Researcher: The target is an anti-sigma factor antagonist from an unclassified Streptomyces: MLRVTGELDHYTGPVLRQATEAALLDRGAGTVADLSGVQYCDSTGITVIINAHHRAEAIGTAFVIADSSPTMAELFKVLGLDQFLTCYPTVREAVAALTA

The starting nanobody, numbered sequentially along its chain, is: QVQLVETGGGLVQPGGSLRLSCAASGFTFSETLFGWARQVPGKGLEWVSYIASNGVALYQDSVKGRFTISRDNAKSTVYLQMNSLKPEDTAVYYCATLTGYRGGYGSGLSWGQGTQVTVSS

A model of the two together, with the target as the first chain:
Amino acid sequence: MLRVTGELDHYTGPVLRQATEAALLDRGAGTVADLSGVQYCDSTGITVIINAHHRAEAIGTAFVIADSSPTMAELFKVLGLDQFLTCYPTVREAVAALTA
Amino acid sequence: QVQLVETGGGLVQPGGSLRLSCAASGFTFSETLFGWARQVPGKGLEWVSYIASNGVALYQDSVKGRFTISRDNAKSTVYLQMNSLKPEDTAVYYCATLTGYRGGYGSGLSWGQGTQVTVSS
Repeated sequence: MLRVTGELDHYTGPVLRQATEAALLDRGAGTVADLSGVQYCDSTGITVIINAHHRAEAIGTAFVIADSSPTMAELFKVLGLDQFLTCYPTVREAVAALTA
Repeated sequence: QVQLVETGGGLVQPGGSLRLSCAASGFTFSETLFGWARQVPGKGLEWVSYIASNGVALYQDSVKGRFTISRDNAKSTVYLQMNSLKPEDTAVYYCATLTGYRGGYGSGLSWGQGTQVTVSS
């Protein structure tokens, strides 16, 4: 489980990138990225998410988004990223999908 | 000011190829996500591809294997190589970038003016 809060940008992205890689390598069932606390996101932030998706596919693990934040849900819809990424409205639904 | 200018559209036969270019200025190109979207006649806007600052790309299923997005940081340019074109690829193609998003106000996207691609016999 990765819980992200506040701003997802150039300043915070490197820390999130490192945490994401560690979680992907550590998890057999998959990784849930909880974006419910994110209030700001830029290109660096979206790059971290895209890289995590690509990396998860490369190593054969699941990477899914819990997207209950109005900010991130709206942004993902505007960008059409829900067409490329697996998104759930809540952490509970995302975890259920991975453990089913 | 962020500026995006698309070029390379035109008329092409089914099975043909085109390369779209998006020249960018007014921001730090090398750190920025870019995408291509298209407006198909009679349909809404649909996203075709993204390229992240590190070069990782995403593609819509309908274009995988036919389209390749790339970037040249030295030229501040994003490309979309479109092969095996079909009549359903006919659209106005737009380059876009994300400058930053905080909910409740604006989209955070900057758009080019678009370039027409027509695939027809």

Modeller: All structures and binding outcomes here are computer predictions, not measurements.

Researcher: How does the first trial, S53K, N54S and L109A together, change the nanobody's binding?

Modeller: It sharply erodes predicted binding, so the starting design remains the incumbent. In CDR2, S53 and N54 only graze the target around T47, while L109 in CDR3 rests against the target's V78 and L79. The mutant has no reliable placement. Alanine may give up that hydrophobic contact, or lysine may crowd the target helix, but no one mutation can be blamed.

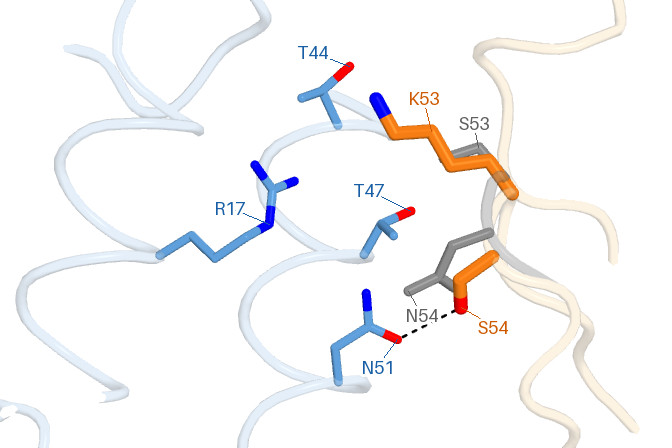
S53K and N54S are shown with old side chains in gray, new ones in orange, and target residues R17, T44, T47 and N51 in blue. These views use one predicted model apiece and draw its polar contacts as dashes; the text counts only contacts that most of the models share.

Researcher: What is the verdict on Y50W: tighter, looser or the same?

Modeller: About the same in the prediction, so it is not kept. Both CDR2 rings hydrogen-bond to the backbone of target L79 and lie against that residue. Tryptophan is larger, yet it lacks tyrosine's contacts with target L81 and F84.

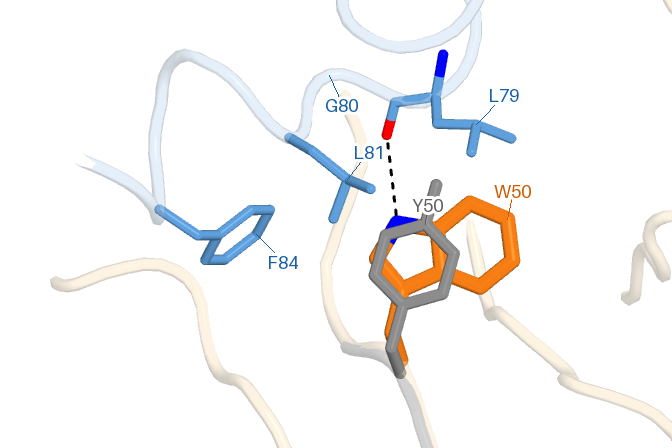
Y50W is shown beside target L79, G80, L81 and F84.

Researcher: Does the nanobody bind better with G103H?

Modeller: No, predicted binding is about the same, and glycine stays. This CDR3 glycine skims target Q39, T71 and E74. Histidine lies against target P70, T71 and E74 and hydrogen-bonds to the last two. The contacts do not explain why this brings no benefit.

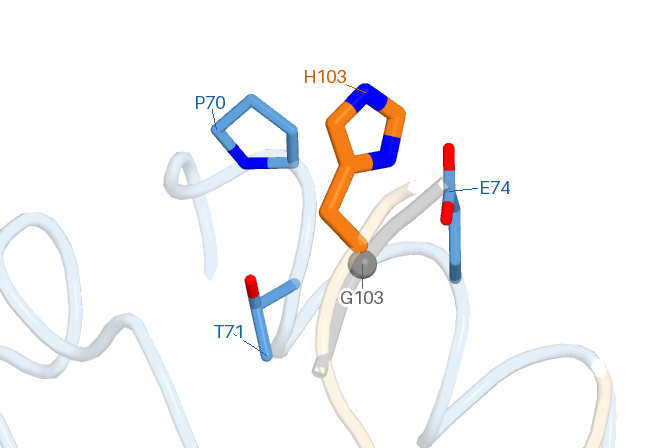
G103H is shown with target P70, T71 and E74.

Researcher: Briefly, what does Y101H do to binding?

Modeller: It leaves modelled binding much as it is, and the incumbent stands. Either CDR3 residue pairs its backbone with that of target C41, contacts target T71, E74 and L75, and hydrogen-bonds to E74. Histidine adds a bond to the backbone of T71, but seems mostly to do tyrosine's job.

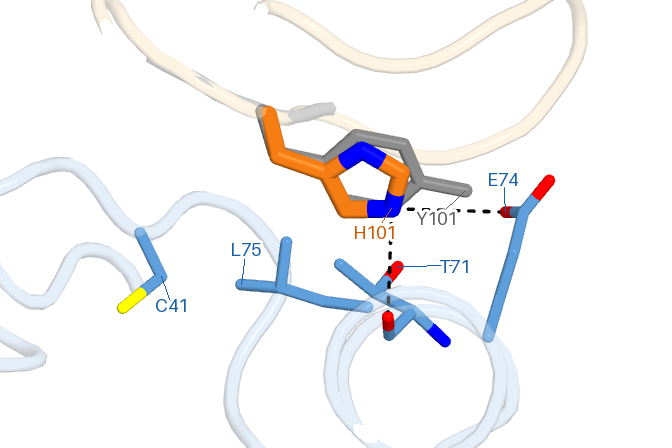
Y101H is shown among target C41, T71, E74 and L75.

Researcher: Is binding tighter, looser or the same with R102N?

Modeller: The same, roughly, as computed, so arginine stays. In CDR3, R102 forms a salt bridge with target E7 and leans on target Y40, whereas asparagine only brushes target Q39, Y40 and T71. The salt bridge appears to be worth little, as is common for charge pairs exposed to water.

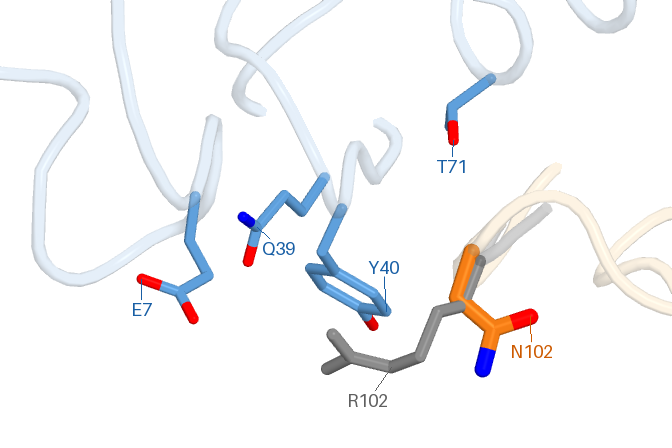
R102N is shown with target E7, Q39, Y40 and T71.

Researcher: Does combining L33I, Y101H and R102N give better binding?

Modeller: Yes, it is predicted to bind better and becomes the incumbent. In CDR1, I33 keeps leucine's backbone hydrogen bond to target S43 and its packing against S43 and I46. CDR3, however, rearranges. H101 moves onto target Y40 and D42, and N102 takes over the backbone pairing with target C41. It also hydrogen-bonds to C41's backbone and to target T71, nestling among the target's Y40, M72 and L75. Elsewhere, the binder's A52, S53 and S107 gain contacts with target I50, T47 and V78, respectively.

Neither CDR3 mutation helps alone, so the changes may cooperate, though L33I's share is not isolated.

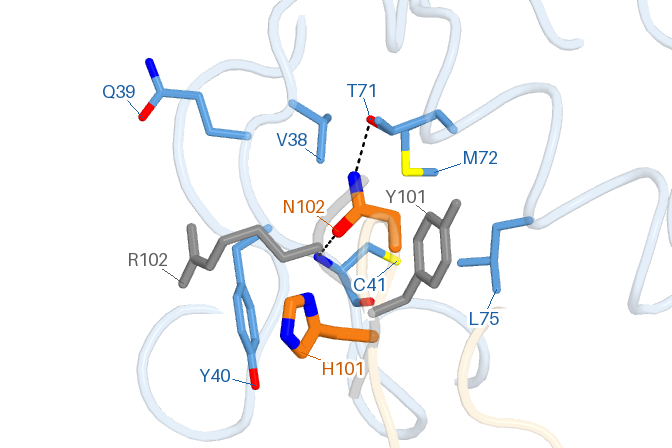
R102N and Y101H are shown with target Y40, C41, T71, M72 and L75.

Researcher: How does L98T affect binding?

Modeller: It weakens predicted binding and is dropped. L98 in CDR3 sits against target D42, L75 and L79, with a backbone hydrogen bond to target S43. Threonine retains only the L79 contact, and binder S107 leaves target V78, although binder E31 picks up a bond to S43. The shorter, more polar side chain probably fills this spot less well.

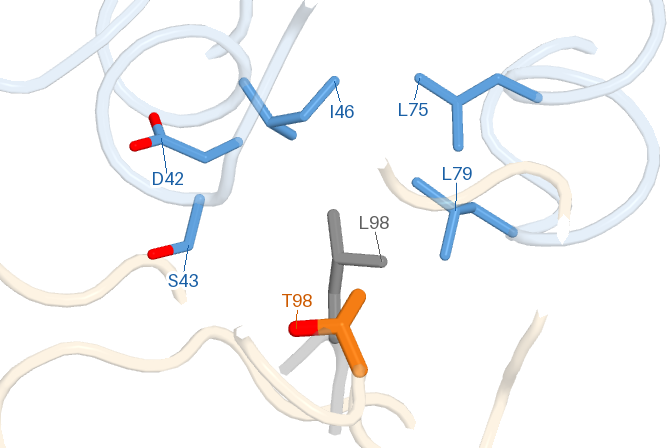
L98T is shown with target D42, S43, I46, L75 and L79.

Researcher: What is your verdict on I33F?

Modeller: Far looser, by the prediction, so isoleucine stays. I33 fits against target S43 and I46, while the phenylalanine variant has no dependable bound structure. A rigid ring may be too bulky for a space that accepts leucine or isoleucine.

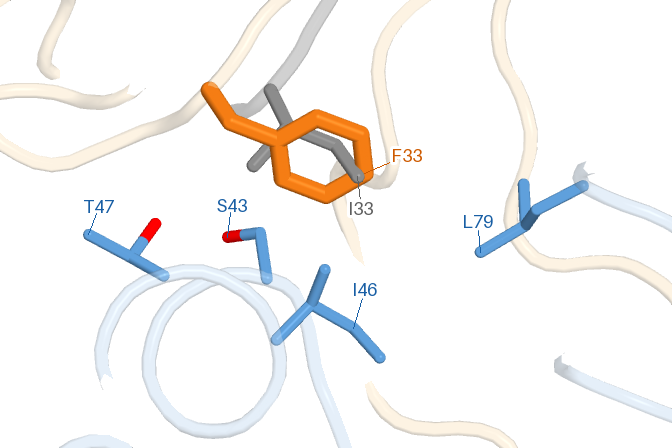
I33F is shown near target S43, I46, T47 and L79.

Researcher: Does L98D improve binding?

Modeller: No, expected binding is much worse, and leucine is retained. The mutant cannot be placed with confidence. Aspartate would put a negative charge beside the target's acidic D42 and its hydrophobic L75 and L79, which plausibly costs more than threonine's poor fit.

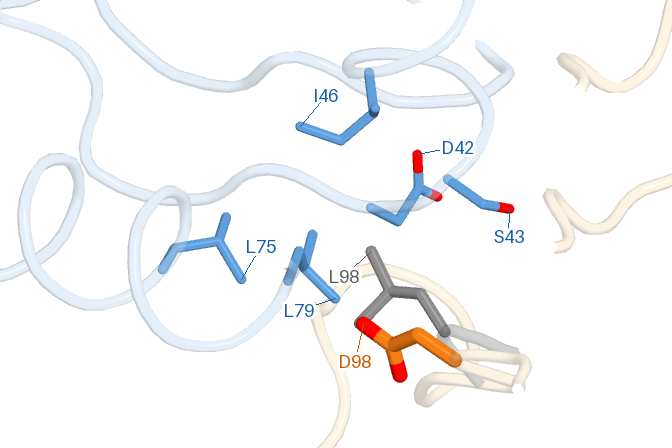
L98D is shown near target D42, S43, I46, L75 and L79.

Researcher: How does Y59N change binding?

Modeller: It leaves predicted binding essentially unchanged and is not adopted. At this CDR2 position, both tyrosine and asparagine only graze target F84, so the ring seems to contribute little.

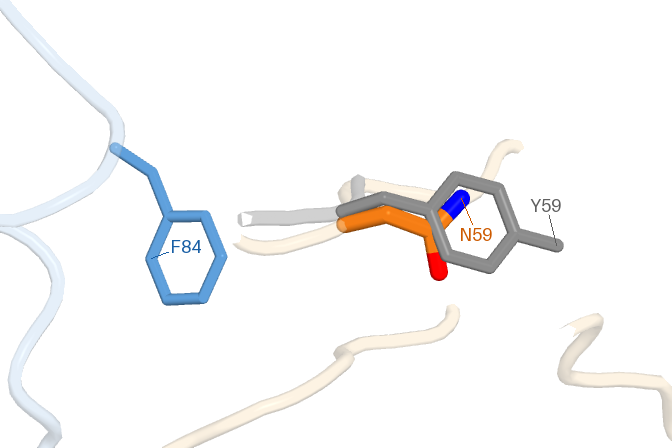
Y59N is shown beside target F84.

Researcher: And G100Y: tighter, looser or the same?

Modeller: Looser, as modelled, so the incumbent holds. G100 in CDR3 lightly touches target C41, D42 and S43, while tyrosine merely brushes target Y40. The binder's L98 loses its hold on D42 and S43, and its H101 leaves Y40, although binder V56 gains target N51. A side chain here may push the loop out of position.

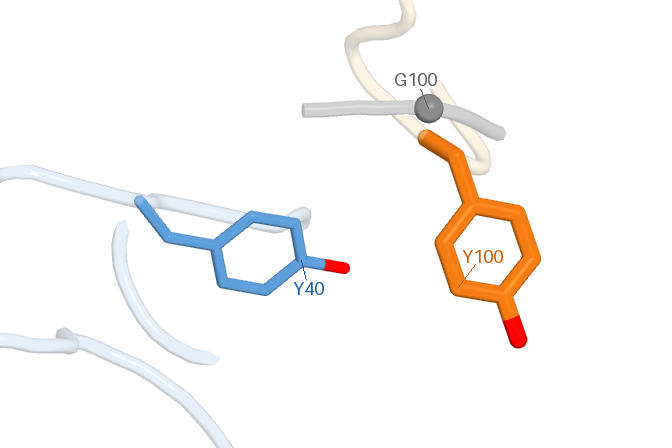
G100Y is shown beside target Y40.

Researcher: Is binding better with G100T?

Modeller: No, it is predicted to be worse, and glycine stays. Threonine makes no lasting contact with the target. Binder S53 and L98 lose their backbone bonds to target T47 and S43, and binder H101 leaves target D42, while binder E31 gains a bond to S43. Since two quite different side chains both disturb their neighbours, the loop may need glycine's small size or flexibility.

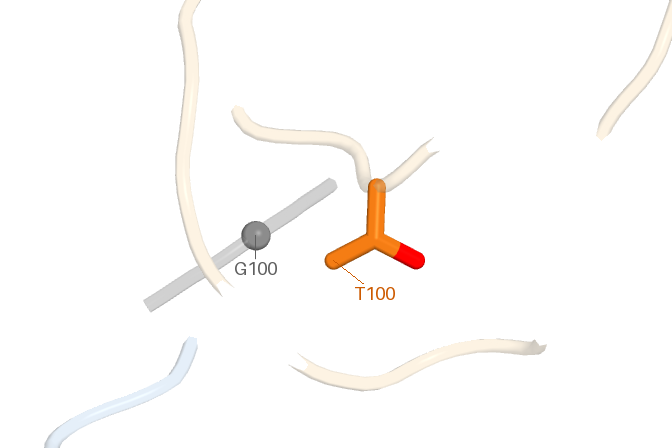
G100T is shown with no target residue close enough to be drawn.

Researcher: What does Y59I do to binding?

Modeller: It leaves computed binding about where it is, so tyrosine remains. Isoleucine, too, has only a glancing contact with target F84. Aromatic, polar and aliphatic residues fare alike here, suggesting a peripheral position.

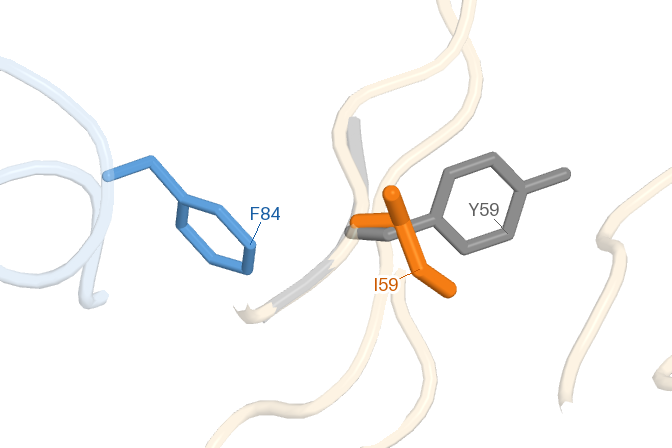
Y59I is shown with target F84.

Researcher: What is the verdict on I33L, S53G and G100N together?

Modeller: Much looser in the prediction, and none is kept. L33 still meets target I46 but loses target S43. G53 gives up serine's hydrogen bonds to target T47, and N100 only skims target Y40. Binder A52 also leaves target I50, and binder L98 loses target D42 and S43. A new salt bridge from binder K64 to target E57 evidently cannot compensate. The disruption at L98 echoes the other G100 mutations, but this trial cannot separate the three effects.

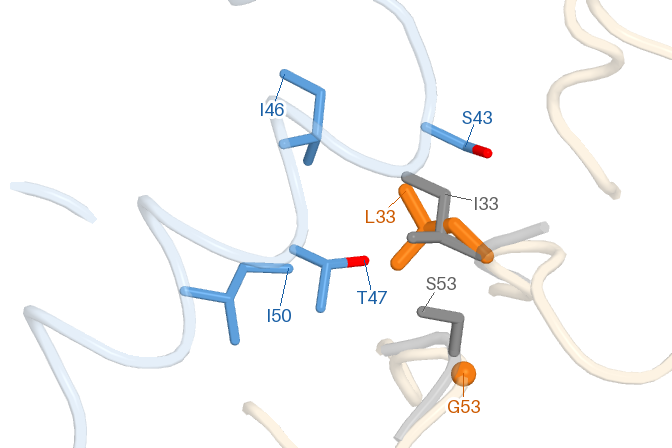
I33L and S53G are shown with target S43, I46, T47 and I50.

Researcher: Does the nanobody bind better with T32H?

Modeller: Yes, predicted binding improves, and this becomes the incumbent. T32 in CDR1 hardly reaches target S43, whereas histidine settles against it. The ring's longer reach may explain the gain, which comes even though binder S107 loses contact with target V78.

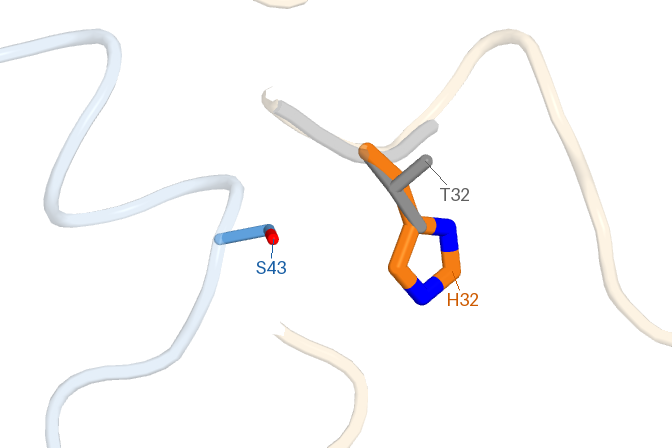
T32H is shown beside target S43.

Researcher: How does G103N change binding?

Modeller: It erodes modelled binding and is set aside. Glycine grazes target T71, and asparagine only adds a faint touch on target Q39. Next door, binder N102 loses both its hydrogen bond and its packing with T71, which is the likely cost. Histidine is tolerated at 103 in the starting design, so the sensitivity may depend on having N102 beside it.

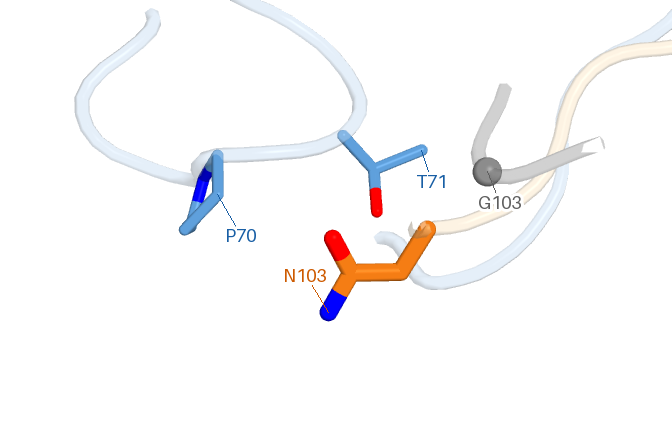
G103N is shown with target P70 and T71.

Researcher: On this incumbent, is Y50W tighter, looser or the same?

Modeller: Tighter, as predicted, and it is carried forward. Tryptophan keeps tyrosine's hydrogen bond to the backbone of target L79 and its packing with target L79 and F84, but not L81. Binder W47 loses its bond to L79 and its contact with target G80, and binder L98 leaves L79. Unlike in the starting design, where this mutation is neutral, tryptophan now reaches F84. That may help, but the contacts do not fully explain the gain.

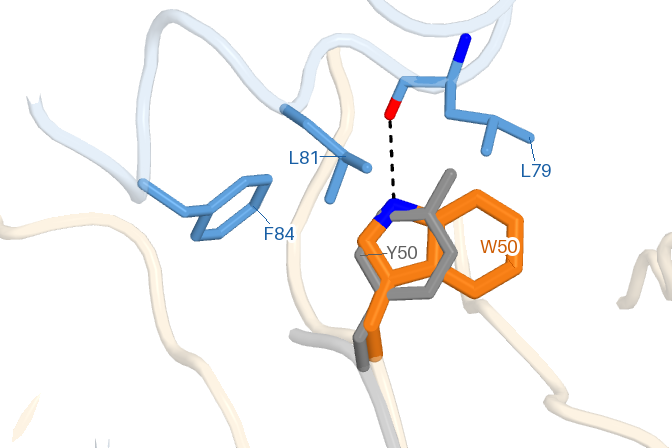
Y50W is shown with target L79, L81 and F84.

Researcher: Which design comes out best overall?

Modeller: The one carrying T32H, L33I, Y50W, Y101H and R102N. It is predicted to bind far better than the start, with a confidently modelled interface. Its sequence is: QVQLVETGGGLVQPGGSLRLSCAASGFTFSEHIFGWARQVPGKGLEWVSWIASNGVALYQDSVKGRFTISRDNAKSTVYLQMNSLKPEDTAVYYCATLTGHNGGYGSGLSWGQGTQVTVSS

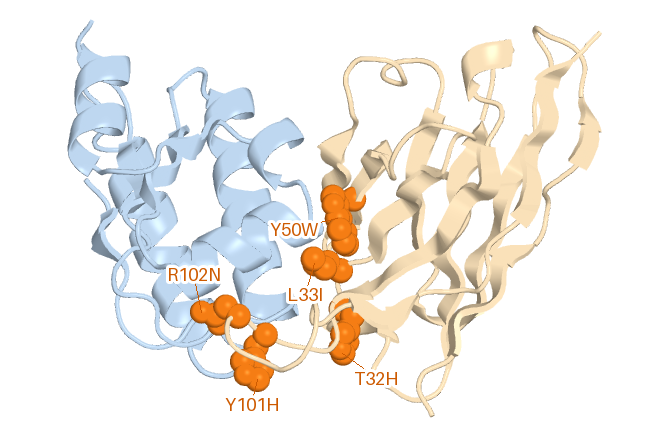
The whole final complex shows the target in pale blue and the binder in pale orange, with side chains that differ from the start as orange spheres.

Researcher: What does this target want from a binder?

Modeller: The predictions favor aromatic and aliphatic side chains over the target's hydrophobic L75, V78, L79 and F84, supplied by the binder's W47, W50, L58, L98 and L109. Around target S43 and I46, they favor histidine at binder position 32 and a medium-sized aliphatic residue at 33. Further along that helix, binder A52 and V56 cover target I50, while the small polar S53 and N54 hydrogen-bond to target T47 and N51, though none of these four is tested alone. At the target's Y40 to D42 loop and T71, the favored arrangement has binder H101 and N102 together, flanked by glycines at 100 and 103.

The predictions argue against a bulky ring at binder position 33, a short polar or acidic residue at 98, replacing G100, or asparagine at 103 beside N102. Position 59 appears tolerant, and a mutation that looks neutral in one design can still be favored once the rest of the interface changes.